Researcher: The target is the REDY-like protein HapK from Actinomycetes: MLRAVYVRTLKPGVTDEQFIEAWMPPGTTLDSYPARVSISHSLTDERQVISVFEVDIPAEHLADALPGLVHPDSAQRLSEVVESTQLEAVYEEATSFGKPHQSGFVSPPTRS

The starting nanobody is: EVQLVESGGGLVQPGGSLTLSCAASGSTFSILVMAWYRQAPGKKRELVAGITSTGRTNYMDSVKGRFTISRDNAKNSVYLQMNSLRAEDTAVYYCAAVELKPSVLTDYWGQGTLVTVSS

Predicted complex (target, then binder):
Amino acid sequence: MLRAVYVRTLKPGVTDEQFIEAWMPPGTTLDSYPARVSISHSLTDERQVISVFEVDIPAEHLADALPGLVHPDSAQRLSEVVESTQLEAVYEEATSFGKPHQSGFVSPPTRS
Amino acid sequence: EVQLVESGGGLVQPGGSLTLSCAASGSTFSILVMAWYRQAPGKKRELVAGITSTGRTNYMDSVKGRFTISRDNAKNSVYLQMNSLRAEDTAVYYCAAVELKPSVLTDYWGQGTLVTVSS
């Protein structure tokens, strides 16, 4: 499991839809995207977002996988919607544990 | 821009050996992965071997024990030592690299070098 992690400040007035469109490959929809992506806004700076791409391949397969994950013009298109980038890194999962998520937004179970 | 130039392909008899070389130029940022792919006529392109910037390697099953990938970080070069070559290894071999740019991961591909294994 690879995680590509980006922390970016979006330009004023940029929507999540505009941001996603900047890197989404041609002919790909949210439902057809070949990896799990989460985009989260900072609670202290609403223009700062974390994007985490969870790609279930070995790192050695990245070159062949990238055309299905990233628009060929994404560098230029992102420059039109992103003001600055604070982090860009790729991580390989070492371990994971705990209860699995349900799909979508999940609140912790409540107990009485 | 990263440019990849392959060399070392050619005609070889079964059981023979070849060394493929790929030199990367124009890299400004970290190259996370370098890999060799191959494509035979009428077949899909397939990963042959890959090596990360930390030196971890991976091979397709049919080449394990026969092929060795290595990387020279000082020269930004990757090599594929191919031993005990078989007719099914006949293909165009492509060098690939993934660069971590400030905005996005970017893949680069060479033009390919032909390897023909024939008696």
């Amino acid at each position: 499991m690879l995680r590509a992690v980006y922390v970016r400040t979006l330009k004023p007035g940029v929507t999540d839809e505009q941001f996603i469109e900047a890197w989404m490959p041609p002919g790909t929809t949210l439902d057809s995207y070949p990896a799990r992506v989460s985009i989260s806004h900072s609670l202290t700076d609403e223009r700062q977002v974390i994007s985490v791409f969870e790609v279930d391949i070995p790192a050695e397969h990245l070159a062949d996988a990238l055309p299905g994950l990233v628009h060929p013009d994404s560098a230029q298109r992102l420059s039109e919607v992103v003001e600055s980038t604070q982090l860009e890194a790729v991580y390989e999962e070492a371990t994971s544990f705990g209860k699995p998520h349900q799909s979508g937004f999940v609140s912790p179970p409540t107990r009485s | 821009e990263v440019q990849l130039v392959e060399s070392g392909g050619g005609l070889v008899q079964p059981g023979g050996s070849l060394t493929l070389s790929c030199a990367a130029s124009g890299s400004t940022f970290s190259i996370l992965v370098m890999a060799w792919y191959r494509q035979a006529p009428g077949k899909k392109r397939e990963l042959v071997a890959g090596i990360t910037s930390t030196g971890r390697t991976n091979y397709m099953d049919s080449v394990k024990g026969r092929f060795t990938i290595s990387r020279d970080n000082a020269k930004n070069s990757v090599y594929l030592q191919m031993n005990s070559l078989r007719a099914e290894d006949t293909a165009v071999y492509y060098c690939a690299a993934v660069e971590l740019k400030p905005s996005v991961l970017t893949d680069y591909w060479g033009q390919g070098t032909l390897v023909t294994v024939s008696s």

Modeller: All structures and binding effects here are computed predictions, and experiments might show something different.

Researcher: Numbering sequentially along each chain, the first candidate changes binder Thr57 to Lys in CDR2. The threonine just grazes target Glu60. What happens?

Modeller: Predicted binding is about the same, so the starting design stays. The lysine makes no lasting contact with the target, which probably leaves its charge with little to contribute.

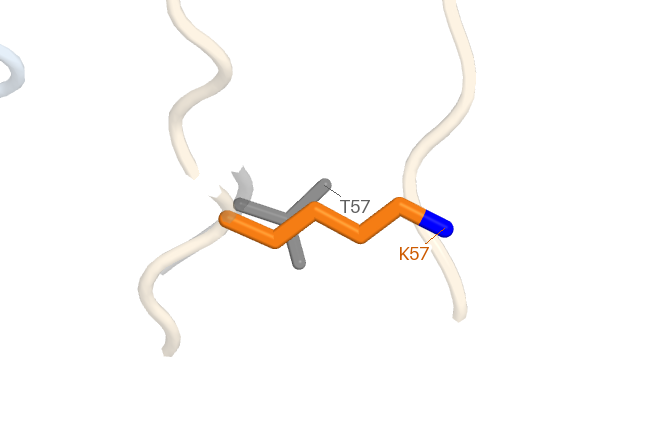
Binder Thr57 to Lys, with the old side chain gray and the new one orange; target residues, blue in close-ups, are too distant to appear here. In every panel, a dashed line is a polar contact in that particular model; the text follows the consensus of the predictions, so the two can differ.

Researcher: What about binder Thr106 to Ser in CDR3, where the threonine brushes target Leu66?

Modeller: It is predicted to bind about as tightly and is not kept. Serine still brushes Leu66, and binder Leu100 now rests against target Glu88. The lost methyl group seems to matter little.

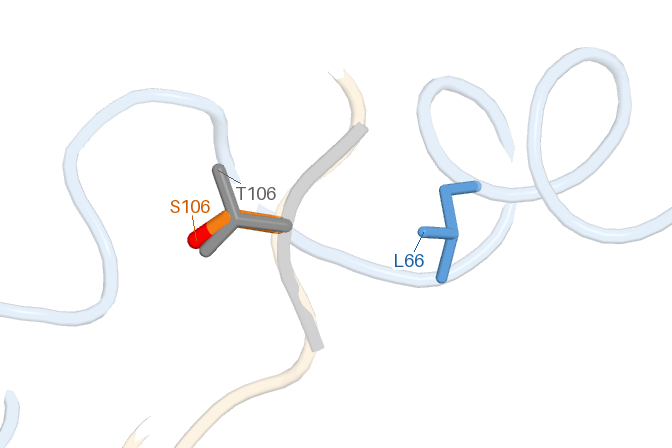
Binder Thr106 to Ser, beside target Leu66.

Researcher: Binder Gly50 in CDR2 lies just within reach of target Glu60. How does Gly50 to Tyr fare?

Modeller: This candidate is predicted to bind far more weakly. It has no reliable placement on the target, so its contacts are unknown. Glycine may leave space for Glu60 that an aromatic ring would fill.

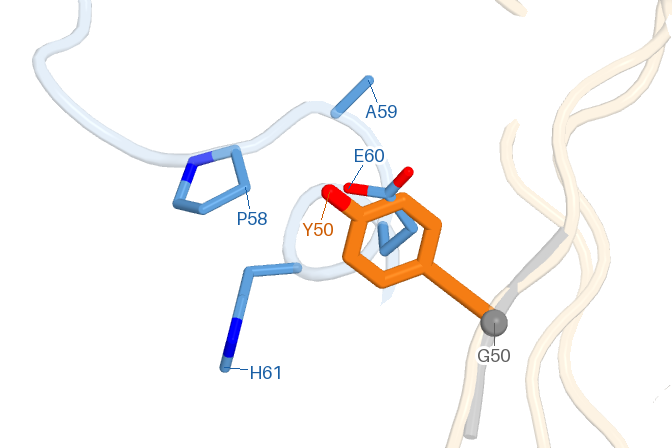
Binder Gly50 to Tyr, overlaid on the earlier design's pose, with target Pro58, Ala59, Glu60 and His61.

Researcher: Next is binder Arg56 to Met in CDR2. The arginine forms a salt bridge with target Glu92.

Modeller: Weaker binding is predicted, and the bound arrangement is uncertain. Methionine is long and flexible but uncharged, so losing the salt bridge is the likely cost.

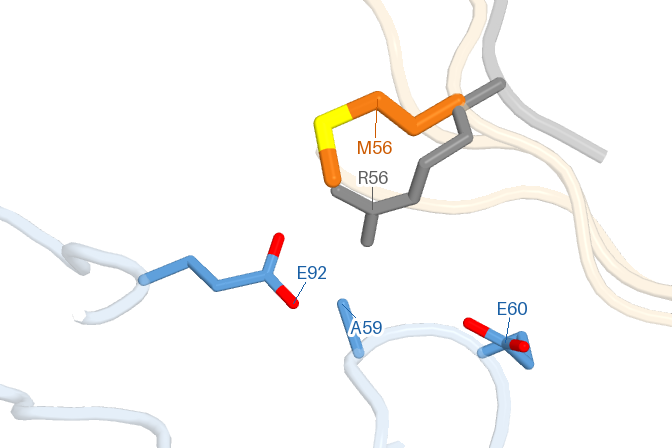
Binder Arg56 to Met, with target Ala59, Glu60 and Glu92.

Researcher: One candidate combines binder Leu32 to Trp in CDR1 with Ser103 to Asp and Asp107 to Glu in CDR3. Leu32 meets target Val90, Ser103 makes backbone hydrogen bonds to target Arg8 and Glu88, and Asp107 lies against target Ala63 and Leu66.

Modeller: The combination is predicted to bind more weakly, with no dependable pose. Tryptophan might crowd Val90, or the new aspartate might repel Glu88, but no single mutation can be blamed.

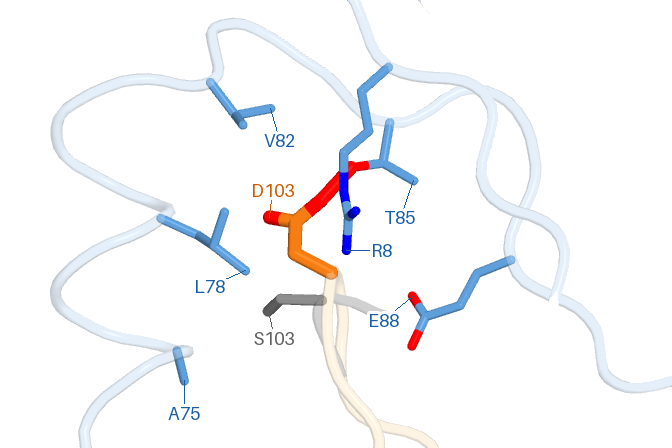
Binder Ser103 to Asp, with target Arg8, Ala75, Leu78, Val82, Thr85 and Glu88.

Researcher: And binder Ala35 to His in CDR1? The alanine only skims target Glu60.

Modeller: Predicted binding is much weaker, and where the nanobody sits becomes unclear. An imidazole ring probably needs more room than this position offers.

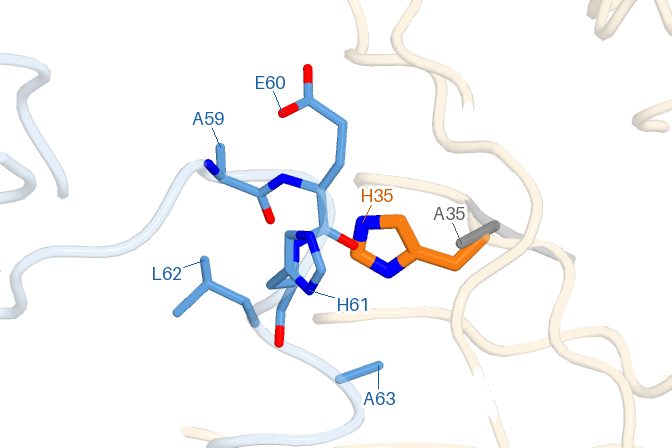
Binder Ala35 to His, overlaid on the earlier design's pose, with target Ala59 through Ala63.

Researcher: Back at the glycine that grazes target Glu60, what does binder Gly50 to His do?

Modeller: It is predicted to bind far more weakly, again without a trustworthy pose. Histidine and tyrosine differ chemically but both bring a ring, which suggests that size is the problem.

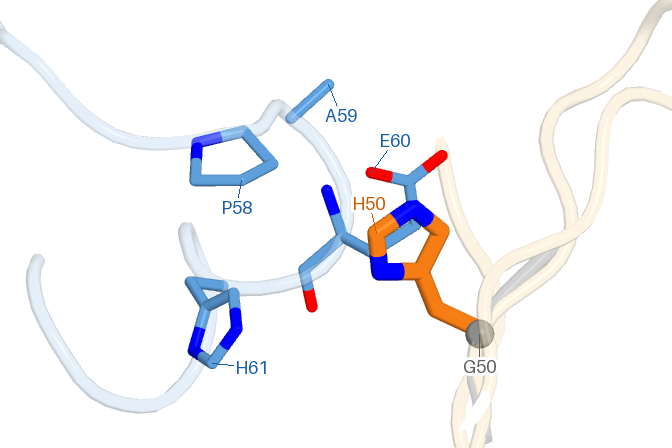
Binder Gly50 to His, overlaid on the earlier design's pose, with target Pro58 through His61.

Researcher: Binder Thr52 in CDR2 lightly touches target Ala59 and Glu60. What about Thr52 to Ile?

Modeller: This candidate is predicted to bind more tightly and becomes the best design so far. Isoleucine settles against Glu60. Glutamate has a hydrocarbon stem beneath its charged tip, and a larger nonpolar neighbour may cover that stem better.

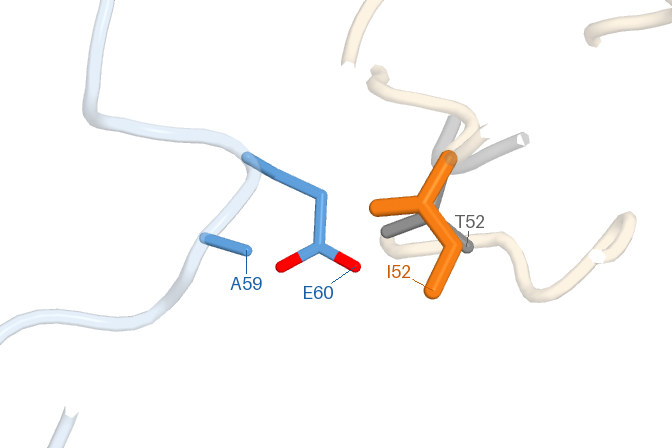
Binder Thr52 to Ile, with target Ala59 and Glu60.

Researcher: With Ile52 carried forward, the next binder mutation is Asp107 to Ile. The aspartate now lies against target Ala63, Leu66 and Pro67.

Modeller: The prediction is weaker binding. Isoleucine meets the same residues, and binder Tyr37 gains contact with target Ala63, so the contacts do not explain the decline.

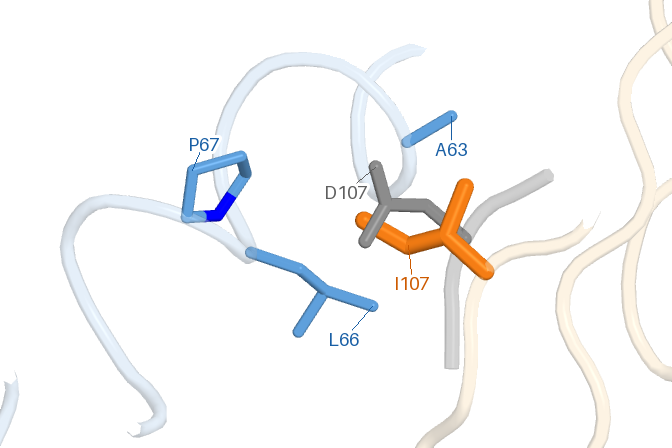
Binder Asp107 to Ile, with target Ala63, Leu66 and Pro67.

Researcher: At the base of CDR3, binder Ala96 hardly reaches target Ala63. How does Ala96 to Trp compare?

Modeller: It is predicted to bind much more weakly. Tryptophan presses against target Glu60, Leu62 and Ala63, but binder Tyr37, Ile52 and Val98 lose their packing with target Asp64, Glu60 and Leu62, respectively. The large ring appears to make its contacts at its neighbours' expense.

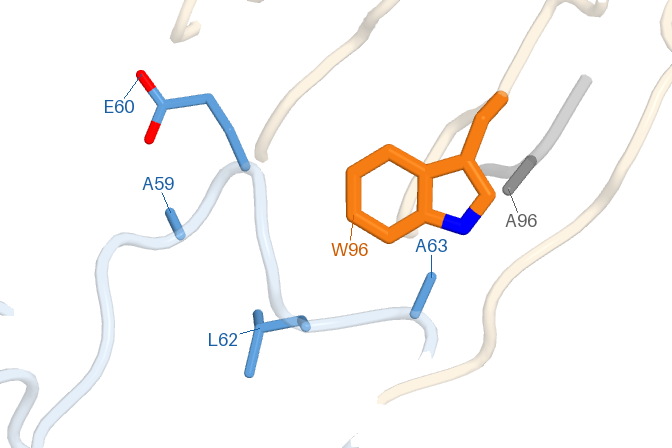
Binder Ala96 to Trp, with target Ala59, Glu60, Leu62 and Ala63.

Researcher: Now take binder Leu100 to Val, Pro102 to Trp and Ser103 to Val together in CDR3. Leu100 grazes target Glu88 and Val90, and Pro102 grazes target Arg8, Thr85 and Glu88. Ser103 has a backbone hydrogen bond to target Arg8 and rests on target Ala75.

Modeller: Together they weaken predicted binding. Val100 lies against target Glu88, and Trp102 makes a backbone hydrogen bond to it. Val103 has backbone hydrogen bonds to target Arg8 and Glu88 and meets target Ala75 and Leu78. These added contacts do not account for the result, and the mutations' effects cannot be separated.

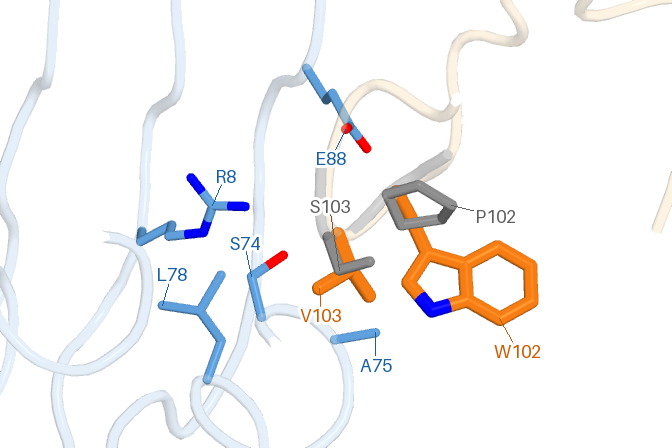
Binder Ser103 to Val and Pro102 to Trp, with target Arg8, Ser74, Ala75, Leu78 and Glu88.

Researcher: Binder Val33 in CDR1 sits against target Ala59 and Glu60. What follows from Val33 to Asn?

Modeller: Predicted binding falls sharply, and no convincing pose emerges. Asparagine is similar in size but polar, so burying its amide without hydrogen bond partners may be costly.

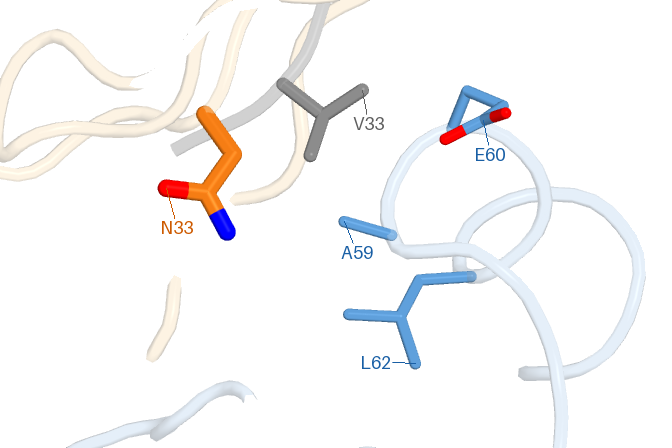
Binder Val33 to Asn, with target Ala59, Glu60 and Leu62.

Researcher: What about binder Asp107 to Leu, where the aspartate contacts target Ala63, Leu66 and Pro67?

Modeller: It is predicted to bind more weakly. As with isoleucine, those contacts persist and binder Tyr37 reaches target Ala63, leaving no obvious cause. Perhaps a bulky hydrophobic side chain fits poorly here despite the nonpolar surroundings.

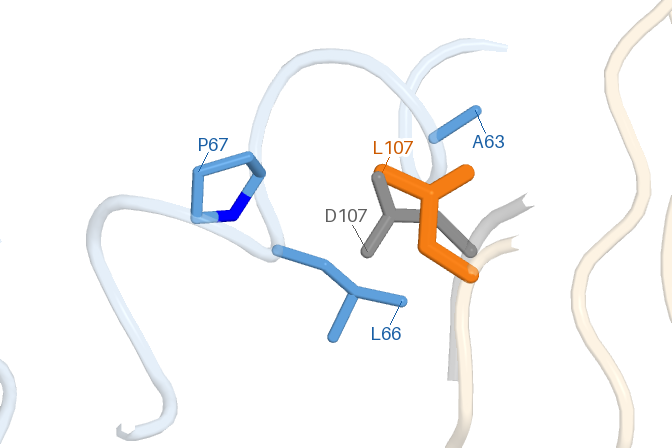
Binder Asp107 to Leu, with target Ala63, Leu66 and Pro67.

Researcher: Binder Val104 in CDR3 leans on target Val70. How does Val104 to Gly fare?

Modeller: This candidate is predicted to bind far more tightly and is now the best design so far. Glycine only brushes target Tyr6 and Arg8, but binder Tyr37, Leu100 and Pro102 gain packing with target Ala63, Ala89 and Thr85, respectively. Removing a branched side chain and freeing the backbone may let the whole loop seat better.

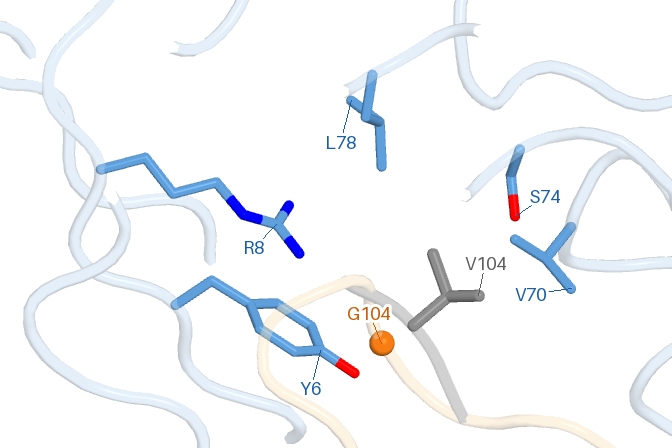
Binder Val104 to Gly, with target Tyr6, Arg8, Val70, Ser74 and Leu78.

Researcher: On top of Ile52 and Gly104 come binder Ser30 to Asn, Glu99 to Gln and Asp107 to Ala. Ser30 in CDR1 and Glu99 in CDR3 have no stable target contacts, while Asp107 meets target Ala63 and Leu66.

Modeller: Tighter binding is predicted, and all three mutations join the best design so far. Asn30 and Gln99 still lack steady contacts, and Ala107 rests on target Ala63. Removing two negative charges may suit a site rich in acidic residues, and alanine may fit where larger nonpolar residues do not, but the credit belongs to the set.

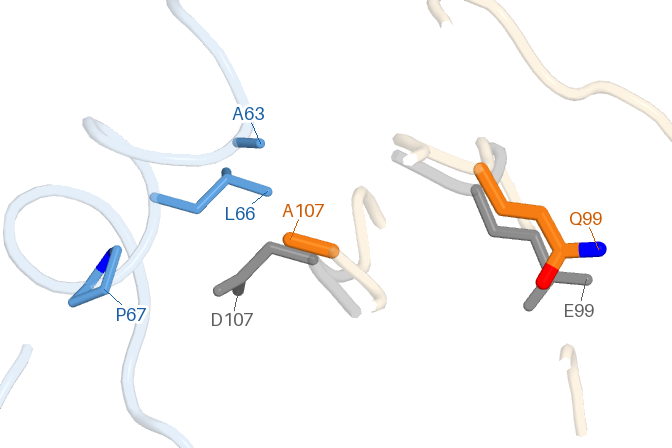
Binder Asp107 to Ala and Glu99 to Gln, with target Ala63, Leu66 and Pro67.

Researcher: Next come binder Lys101 to Pro, Gly104 to Val and Ala107 to Leu in CDR3. Lys101 skims target Glu88, Gly104 skims target Tyr6 and Arg8, and Ala107 sits on target Ala63.

Modeller: This set is predicted to bind far more weakly. Pro101 still skims Glu88, Val104 meets target Ser74 and Ala75, and Leu107 meets target Ala63 and Pro67. Binder Ser103 and Val104 gain backbone hydrogen bonds to target Glu88. However, target Asp64 loses its backbone hydrogen bond with binder Tyr37 and its salt bridge with binder Arg45, and binder Ile52 loses its packing with target Glu60. A bulkier, stiffer loop may shift the nanobody. That fits the earlier results at 104 and 107, though the proline's share is unknown.

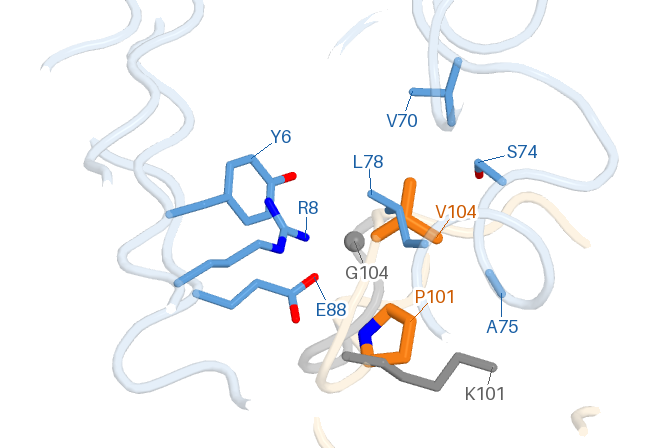
Binder Gly104 to Val and Lys101 to Pro, with target residues including Tyr6, Arg8, Ser74, Ala75 and Glu88.

Researcher: And binder Val33 to Tyr, replacing the valine that rests on target Ala59 and Glu60?

Modeller: Much weaker binding is predicted. Tyrosine keeps both contacts and hydrogen bonds to the Glu60 backbone, while binder Asn58 also gains a hydrogen bond to Glu60. Yet binder Ile52 no longer packs there, and binder Tyr37 loses its contact with target Ala63 and its bond to the target Asp64 backbone. The ring probably displaces its neighbours. Taken with asparagine, this suggests the position needs to be both compact and nonpolar.

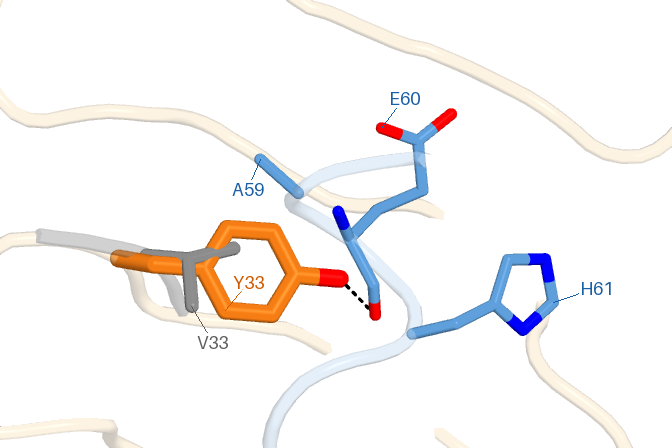
Binder Val33 to Tyr, with target Ala59, Glu60 and His61.

Researcher: Which design is best overall?

Modeller: The one carrying Ser30 to Asn, Thr52 to Ile, Glu99 to Gln, Val104 to Gly and Asp107 to Ala, which is predicted to bind far more tightly than the start. Its sequence is: EVQLVESGGGLVQPGGSLTLSCAASGSTFNILVMAWYRQAPGKKRELVAGIISTGRTNYMDSVKGRFTISRDNAKNSVYLQMNSLRAEDTAVYYCAAVQLKPSGLTAYWGQGTLVTVSS

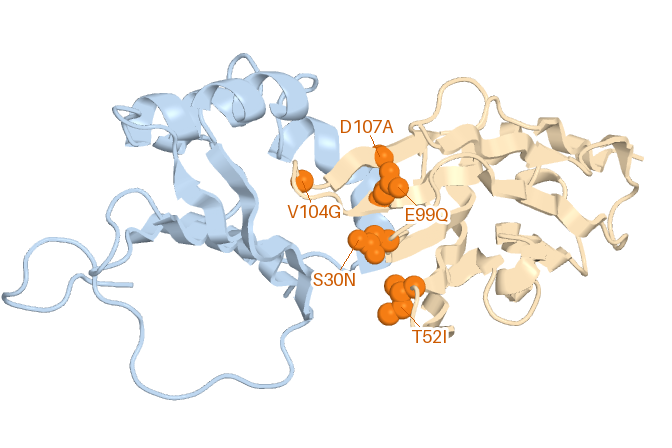
The whole final complex, with the target pale blue, the binder pale orange and side chains that differ from the start as orange spheres.

Researcher: What does this target want from a binder?

Modeller: The predictions favor a close fit around the target's helical stretch from Ala59 to Leu66. Nonpolar binder Val33, Leu47 and Ile52 gather around target Glu60 along with binder Asn58, while binder Val98, Ala107 and Trp109 cover target Ala63. The polar anchors are framework Tyr37, which hydrogen bonds to the backbone of target Glu60 and Asp64, and binder Arg45 and Arg56, which form salt bridges with target Asp64 and Glu92.

Along the target's strands, binder Leu32, Leu100 and Leu105 supply hydrophobic packing around target Val90, and binder Pro102 makes a backbone hydrogen bond to target Arg8. Within that CDR3 loop, glycine at 104 is strongly favored over valine.

The predictions disfavor rings at binder positions 35, 50 and 96, a polar or large residue at 33, bulky hydrophobics at 107, and loss of the positive charge at 56. They favor keeping the existing anchors seated over adding contacts that dislodge them.